# Mutating a nanobody against a TOG array regulator

The target was TOG array regulator of axonemal microtubules protein 2-like isoform X2, from Passeriformes.

Target sequence: MGLQAAPWRGALPGAAALMADPLLTVTSQTASGAKRREEPLRGNWQKDTATCDPQQALLKALSLLGSDDWELKEKALSSIAQLAGSHSEVLLCRLREICLAVTSEVTNLRSKVSYSAIVTLGELFAALKKDMDSVVDEVARVLLQMVWNSPEFLEKAANQTLGIMVENVTPARALAALMDRGAK

Starting nanobody sequence: QVQLQESGGGLVQAGGSLRLSCAASGHTSSIEYTGWFRQAPGKEREFVGAIVVDFGYTSYADSVKDRFTISRDNAKNTVYLEMNNLKPEDTAVYYCAASLNVLIDPPRPGEYDYWGQGTQVTVSS

Backbone model:
Amino acid sequence: MGLQAAPWRGALPGAAALMADPLLTVTSQTASGAKRREEPLRGNWQKDTATCDPQQALLKALSLLGSDDWELKEKALSSIAQLAGSHSEVLLCRLREICLAVTSEVTNLRSKVSYSAIVTLGELFAALKKDMDSVVDEVARVLLQMVWNSPEFLEKAANQTLGIMVENVTPARALAALMDRGAK
Amino acid sequence: QVQLQESGGGLVQAGGSLRLSCAASGHTSSIEYTGWFRQAPGKEREFVGAIVVDFGYTSYADSVKDRFTISRDNAKNTVYLEMNNLKPEDTAVYYCAASLNVLIDPPRPGEYDYWGQGTQVTVSS
Repeated sequence: MGLQAAPWRGALPGAAALMADPLLTVTSQTASGAKRREEPLRGNWQKDTATCDPQQALLKALSLLGSDDWELKEKALSSIAQLAGSHSEVLLCRLREICLAVTSEVTNLRSKVSYSAIVTLGELFAALKKDMDSVVDEVARVLLQMVWNSPEFLEKAANQTLGIMVENVTPARALAALMDRGAK
Repeated sequence: QVQLQESGGGLVQAGGSLRLSCAASGHTSSIEYTGWFRQAPGKEREFVGAIVVDFGYTSYADSVKDRFTISRDNAKNTVYLEMNNLKPEDTAVYYCAASLNVLIDPPRPGEYDYWGQGTQVTVSS
């Protein structure tokens, strides 16, 4: 793991992006700002109650991801991540399409969208594991670009998601994807 | 459109401190970065530091990184430059600038979309 990505030019390492991204719980919980549960993405909100139609939620998320509005893209990415955690089965039919659409947002010029896309890919790898094997090559290529060409906070997110990929997909596929990426 | 207004400049003795503010108005949710630049008489405008507004990641020029701190208050759409241990060579007009895109390092003035009017900082010996 190359932790010492060349940051933006010897800039300070920055102590930290305390980036607990609340967008992963964004499905418009209009909670009045009270400290609800501290764990936004445990999937537990699904355990105790019937959910909305997950297939319809997926279709809406894919539509929003096509928007030019970065805020709608961010909401779409959060919804896909929630579906991966709670209803991963609805993703299987269109998994490649979903993963490629999310991957295309990793290079979004708005850092909130790019960050959310990187984190969402990690959640997809964690939830769907070896079903993700068919997209490992493309996802790894894009995440490695971010490791080499991005500000430190995105580089760290990309490295973390690559680690999740390695832990969850077929090992030979992960190895091939990482070794092959010396080429452009 | 985004408008930026600096404040907090003034005269200070060497070794002293100042805090500059950059208040943003308009479509502030579109701002990705806020940067600070300065221009001394007879010199080109130079990068001081920047902050990624949504994430708080900061970057500084080497000449100031141990003395200057950039912070933000997103509820007020304001970015701050706290300058400590000021030296006469810090005398300049200080500008804030905003960009809608992720910046590569080092940032150049042409990569910022919006600029404030500037505030004078004068450090006397």

All structures and changes in binding described here were predicted by computation, not measured.

## Trial 1: F55→D and S59→T

Our calculations indicated that F55→D and S59→T, both in the binder's CDR2 (residues are numbered sequentially along each chain), disfavored complex formation. F55 had rested against target residues S111, K112, Y115 and F153, while S59 only grazed A11. The variant could not be placed reliably on the target. Trading a well-surrounded aromatic ring for a small charged group was the likelier cause, though the mutations were not separated. The starting design remained the baseline.

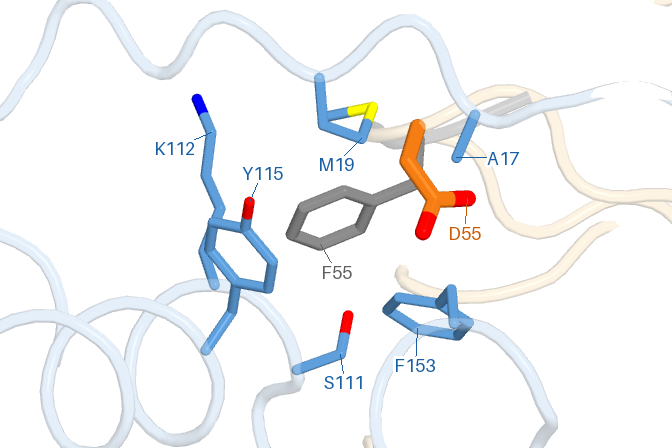
F55→D overlaid on the earlier pose, with the old side chain gray, the new one orange, and target residues including S111, K112, Y115 and F153 blue. In every panel, a dashed line is a polar contact in that particular model; the description keeps to bonds found in a majority of the models.

## Trial 2: I31→K and L100→Q

For I31→K in CDR1 with L100→Q in CDR3, the prediction was reduced binding. Both original residues lay at the fringe of the interface, I31 brushing the target's R110 and L100 its L109. A lysine near R110 might have been repelled, but there was no dependable model of the new complex in which to check this. Neither mutation was kept.

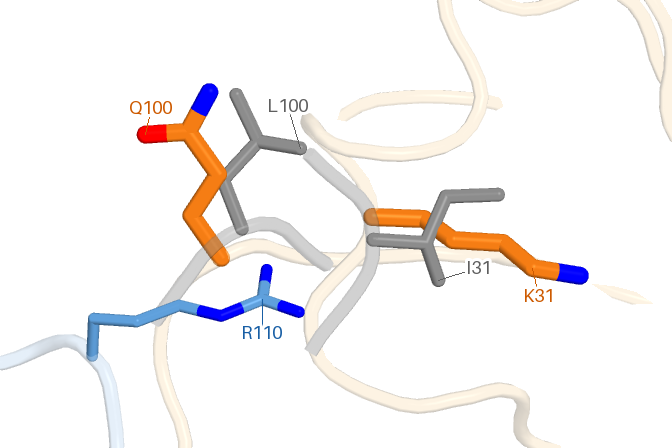
I31→K and L100→Q overlaid on the earlier pose, with target R110.

## Trial 3: V52→I

With V52→I in CDR2, the predicted affinity for the target fell. V52 had sat against the ring of target F153. Isoleucine is similarly hydrophobic but one carbon larger, so the space may have been too tight, although the variant's placement was too uncertain to tell. Valine stayed.

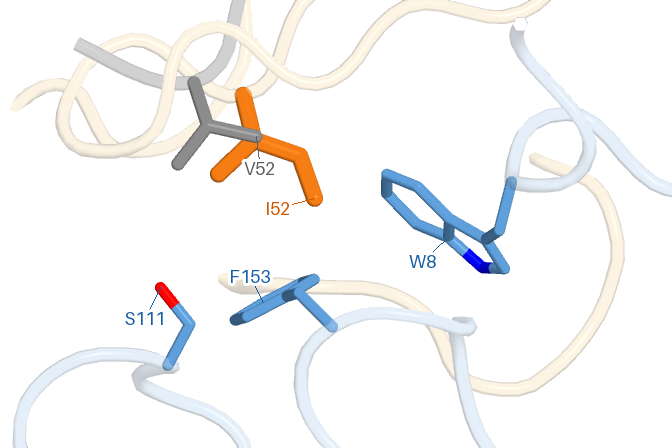
V52→I with target W8, S111 and F153.

## Trial 4: L103→G and P106→L

With L103→G and P106→L in CDR3, the binder was expected to bind less avidly. L103 had made glancing contact with target W8, and P106 had no lasting partner. No trustworthy arrangement emerged for the variant. Adding a glycine and removing a proline both loosen a backbone, which may have unsettled the loop. Both mutations were dropped.

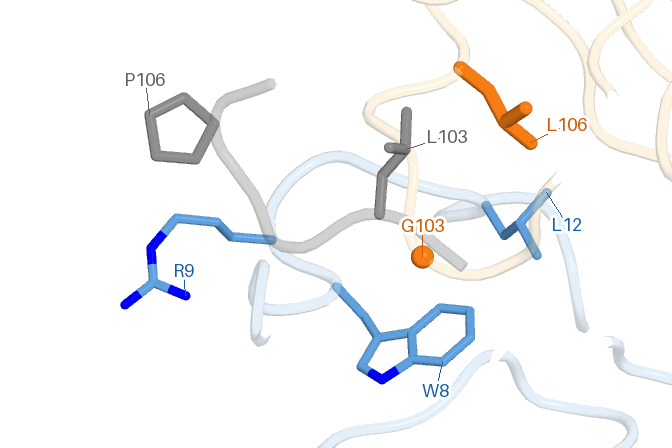
L103→G and P106→L with target W8, R9 and L12.

## Trial 5: S59→M

Our calculations indicated that S59→M in CDR2 was roughly neutral toward complex formation. Serine had skimmed target A11, and methionine found no regular partner. The binder shifted, separating its N101 from target L109 and its V102 from target S111, at no evident net cost. The baseline was unchanged.

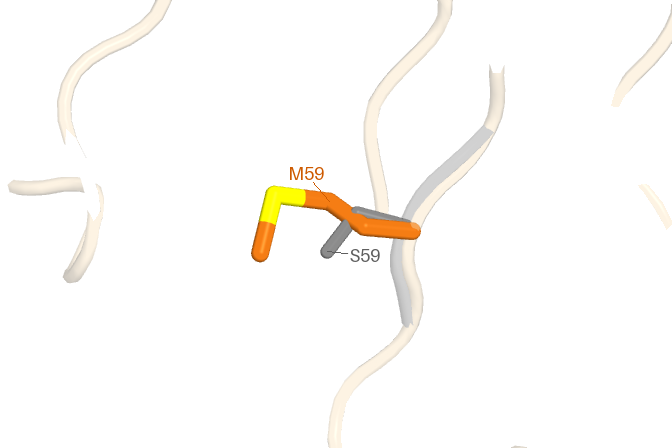
S59→M, with the old binder overlaid on the new pose and no target residue near enough to draw.

## Trial 6: Y33→W

For Y33→W in CDR1, the prediction was greatly enhanced binding. Tyrosine had leaned on target W8, whereas tryptophan lightly touched P151, and the binder settled in a different position. So faint a contact did not explain so large a gain. Possibly the bigger ring favored a better seating of the whole interface. This variant became the baseline.

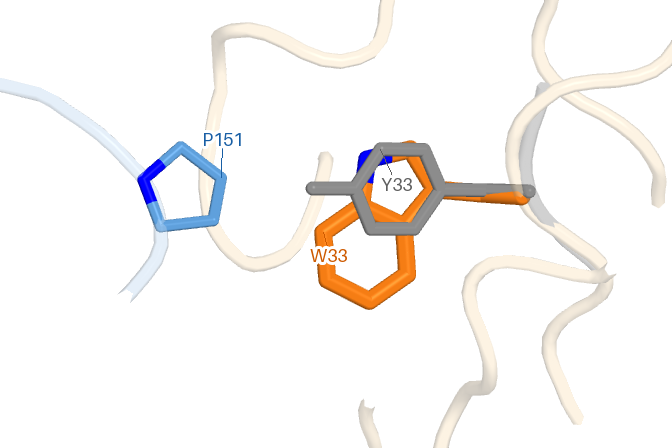
Y33→W with target P151, the old binder overlaid on the new pose.

## Trial 7: D105→S

With D105→S in CDR3, the computed affinity fell. Aspartate had lain against target P151, but the smaller serine made no consistent contact. As the binder moved, its V102 lost target F153 and its L103 lost T107. D105 may therefore have helped position its hydrophobic neighbors in the loop, and it was retained.

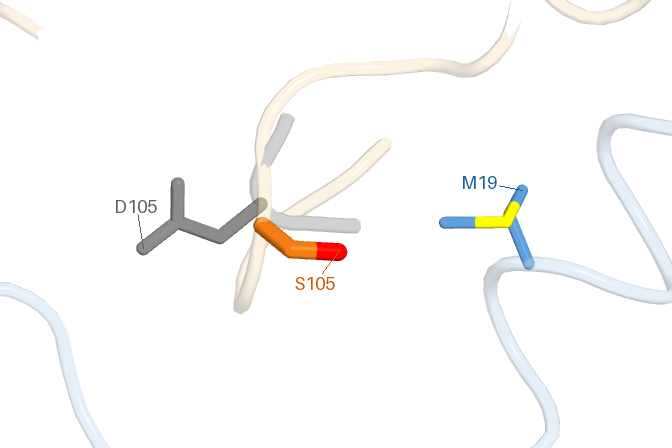
D105→S with target M19, the old binder overlaid on the new pose.

## Trial 8: P107→R

With P107→R in CDR3, the binder was expected to bind far more avidly. Neither residue made lasting contact with the target, and the binder even gave up the packing of its L103 on target L109 and its D105 on P151. The contacts thus offered no explanation, though altered loop flexibility or charge might have contributed. R107 joined W33 in the baseline.

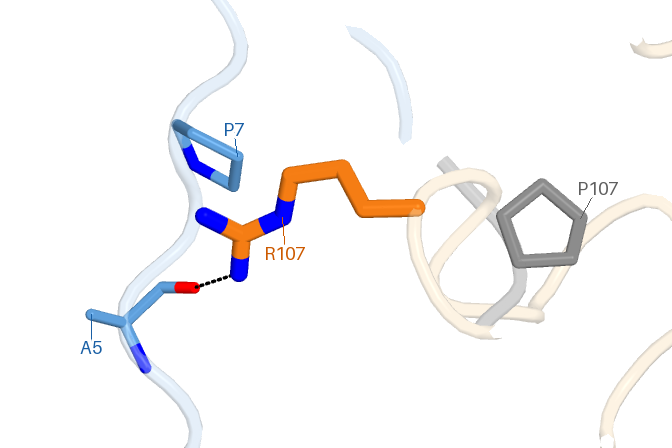
P107→R with target A5 and P7, the old binder overlaid on the new pose.

## Trial 9: V102→F and L103→G

Our calculations indicated that V102→F and L103→G in CDR3 strongly disfavored complex formation. V102 had nestled among target L109, S111, F153 and L154. Phenylalanine preserved its backbone-to-backbone hydrogen bond with L109, but exchanged packing on L109 for P151. L103 had covered target T107, M146 and S150, whereas glycine merely grazed P13 and L109.

The binder shifted, and its W33, by now settled against target P151, lost that contact. A new salt bridge from binder D54 to target K112 evidently did not compensate. Either added bulk at 102 or the missing side chain at 103 could have been responsible, and neither mutation was kept.

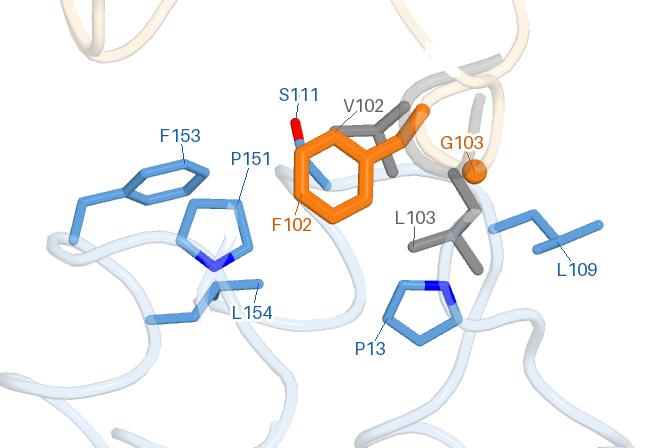
V102→F and L103→G with target L109, S111, P151, F153 and L154, the old binder overlaid on the new pose.

## Trial 10: L103→K

For L103→K in CDR3, the prediction was sharply reduced binding. Leucine's packing against target T107, M146 and S150 gave way to faint contacts with T107, L109 and N149. The binder moved, and its S30 gained a backbone hydrogen bond to target R110. This trial isolated position 103 and suggested that the patch around M146 preferred a hydrophobic side chain, a role that neither charged lysine nor glycine would fill well. Leucine stayed.

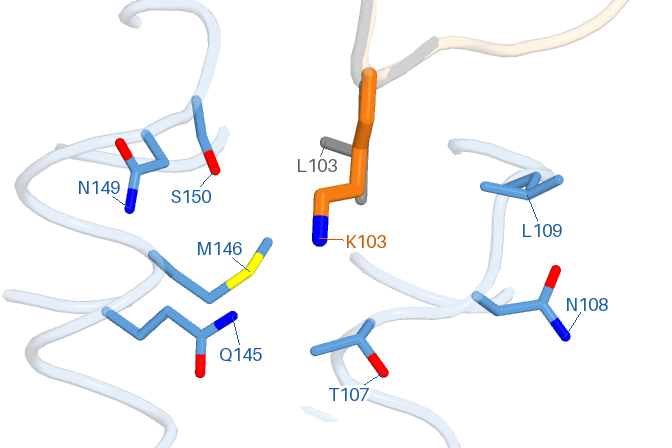
L103→K with target T107, L109, M146, N149 and S150.

## Trial 11: T58→N

With T58→N in CDR2, the predicted affinity stayed about where it was. Neither side chain engaged the target persistently, so exchanging one small polar residue for another probably altered little. The mutation was not carried forward.

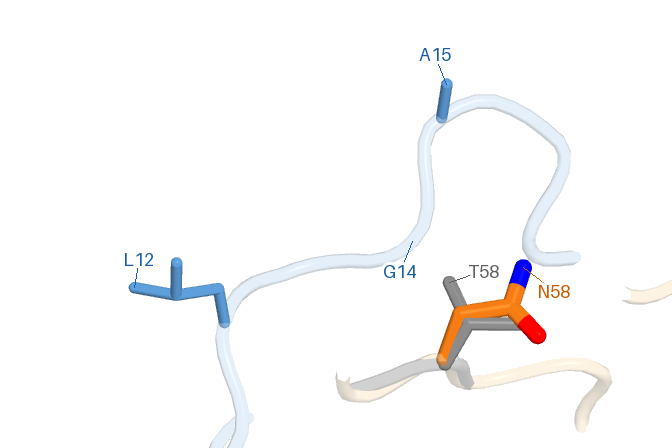
T58→N with target L12, G14 and A15, the old binder overlaid on the new pose.

## Trial 12: Y57→W

With Y57→W in CDR2, the binder was expected to bind less avidly. Tyrosine had lain across target P151, E152 and F153. Tryptophan held E152 and F153 and reached W8 and L12, but left P151, while binder D54 gained a salt bridge to target R110. Added contacts did not guarantee improvement: the tyrosine's fit against P151 may have mattered more. Y57 remained.

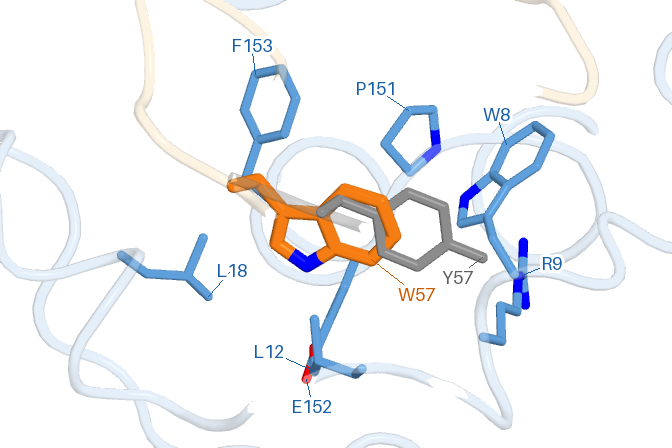
Y57→W with target W8, L12, P151, E152 and F153.

## Trial 13: S59→N

Our calculations indicated that S59→N in CDR2 made little difference to complex formation. In this baseline, serine rested against target W8. Asparagine lost that contact as the binder shifted, which suggested that it had been worth little. The baseline stood.

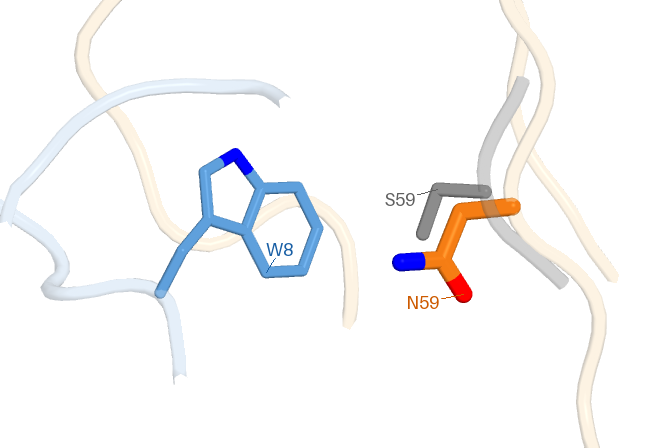
S59→N with target W8.

## Trial 14: L100→I

For L100→I in CDR3, the prediction was essentially unchanged binding. Both isomers only brushed target L109 and R110, and at such a loose contact the branching of the side chain apparently mattered little. Leucine was kept.

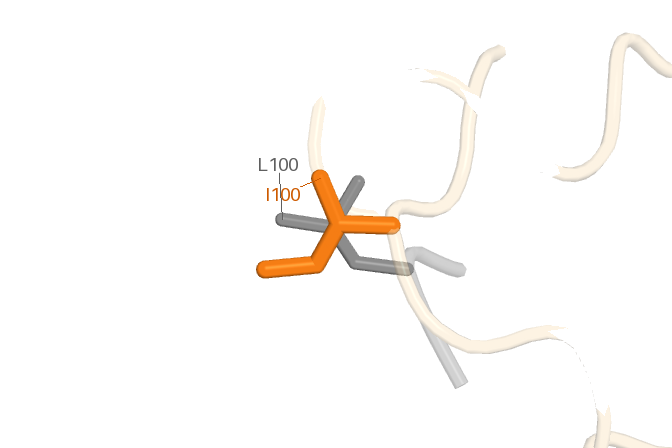
L100→I, with no target residue near enough to draw.

## Trial 15: S59→E and I104→V

With S59→E in CDR2 and I104→V in CDR3, the predicted affinity rose. S59 had pressed on target W8 and I104 had grazed it. The binder repositioned, and neither replacement held a stable contact. Easing away from W8 might have helped, but S59→N had lost its W8 contact without benefit. The cause remained unclear, and neither mutation could be credited alone. Both entered the baseline.

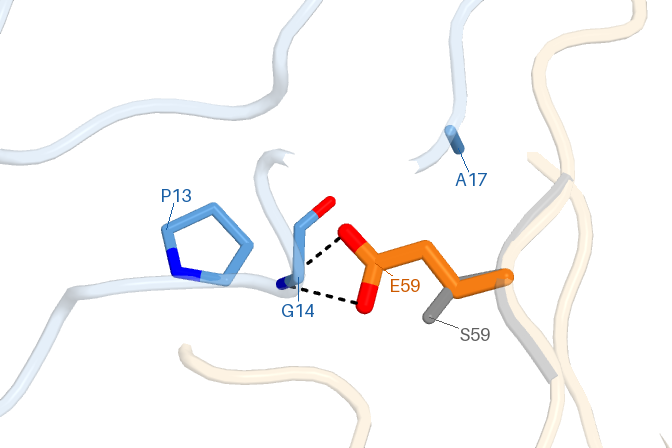
S59→E with target P13, G14 and A17, the old binder overlaid on the new pose.

## Trial 16: F55→L

With F55→L in CDR2, the binder was expected to bind much less avidly. Leucine still met target S111, K112 and F153, but no longer reached Y115. In the shifted complex, binder Y57 traded its packing on P151 and E152 for a hydrogen bond to E152, and binder V102 lost target L154. Hydrophobicity alone seemed insufficient here, and the flat ring probably helped seat the surrounding interface. F55 stayed.

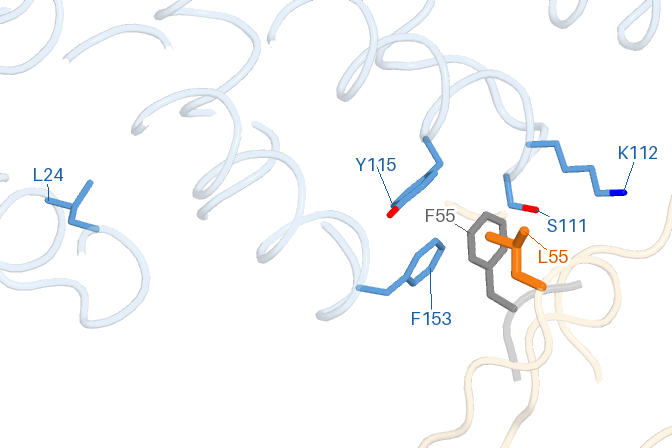
F55→L with target S111, K112, Y115 and F153.

## Trial 17: F55→Y

Our calculations indicated that F55→Y disfavored complex formation, though less severely than leucine had. Tyrosine met the same target residues as phenylalanine, namely S111, K112, Y115 and F153, so the contacts did not account for the loss. Its hydroxyl may have been partly buried without a hydrogen-bond partner. The mutation was set aside.

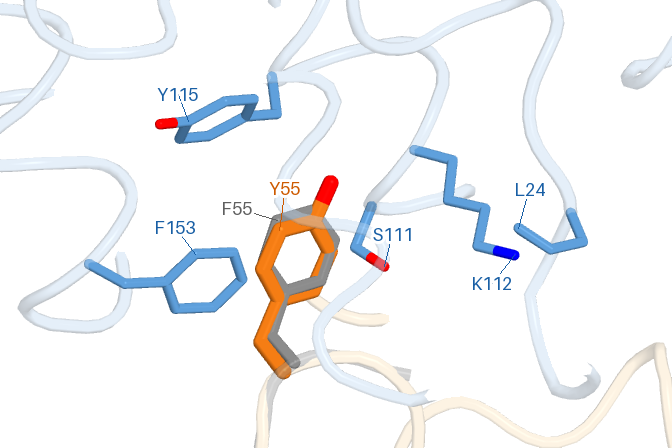
F55→Y with target S111, K112, Y115 and F153.

## Trial 18: E32→M

For E32→M in CDR1, the prediction was weaker binding. Glutamate had formed a salt bridge with target R110 and hydrogen bonds to the backbone and side chain of S111. Methionine still lay against both residues but made none of these polar interactions. The binder shifted and its D54 gained a hydrogen bond to S111, apparently too little to replace the lost carboxylate. E32 was retained.

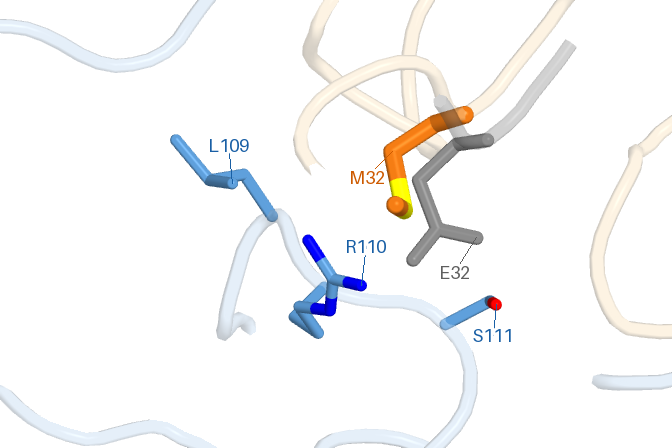
E32→M with target L109, R110 and S111.

## The final design: Y33→W, S59→E, I104→V and P107→R

The best design was the baseline established in trial 15. It was predicted to bind far better than the starting nanobody, and its interface was modelled with confidence.

Final sequence: QVQLQESGGGLVQAGGSLRLSCAASGHTSSIEWTGWFRQAPGKEREFVGAIVVDFGYTEYADSVKDRFTISRDNAKNTVYLEMNNLKPEDTAVYYCAASLNVLVDPRRPGEYDYWGQGTQVTVSS

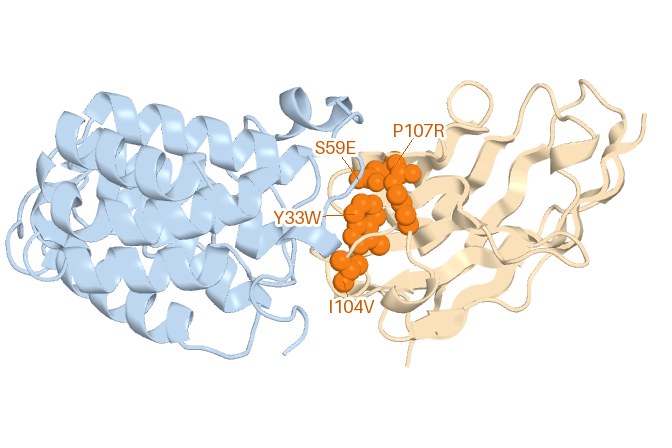
The final complex, with the target pale blue, the binder pale orange, and side chains that differ from the start as orange spheres.

## What this target wants from a binder

The predictions favored polar partners for target R110 and S111: a carboxylate at binder position 32, accompanied by a salt bridge from D54 and backbone hydrogen bonds from S29 and S30 to R110.

Around target F153, they favored closely fitted hydrophobic and aromatic binder residues: phenylalanine at 55, which also reached Y115, valine at 52 and tyrosine at 57. In CDR3, V102 combined packing with a backbone hydrogen bond to target L109, while leucine at 103 covered target T107 and M146.

The largest predicted gains came from tryptophan at 33, beside target P151, and arginine at 107, which had no lasting target contact. E59 and V104 helped as a pair, while the single mutations at 58, 59 and 100 changed little.

The predictions argued against replacing the ring at 55 or adding a hydroxyl to it, enlarging 52 or 57, removing the acidic groups at 32 or 105, putting lysine at 103, or combining phenylalanine at 102 with glycine at 103.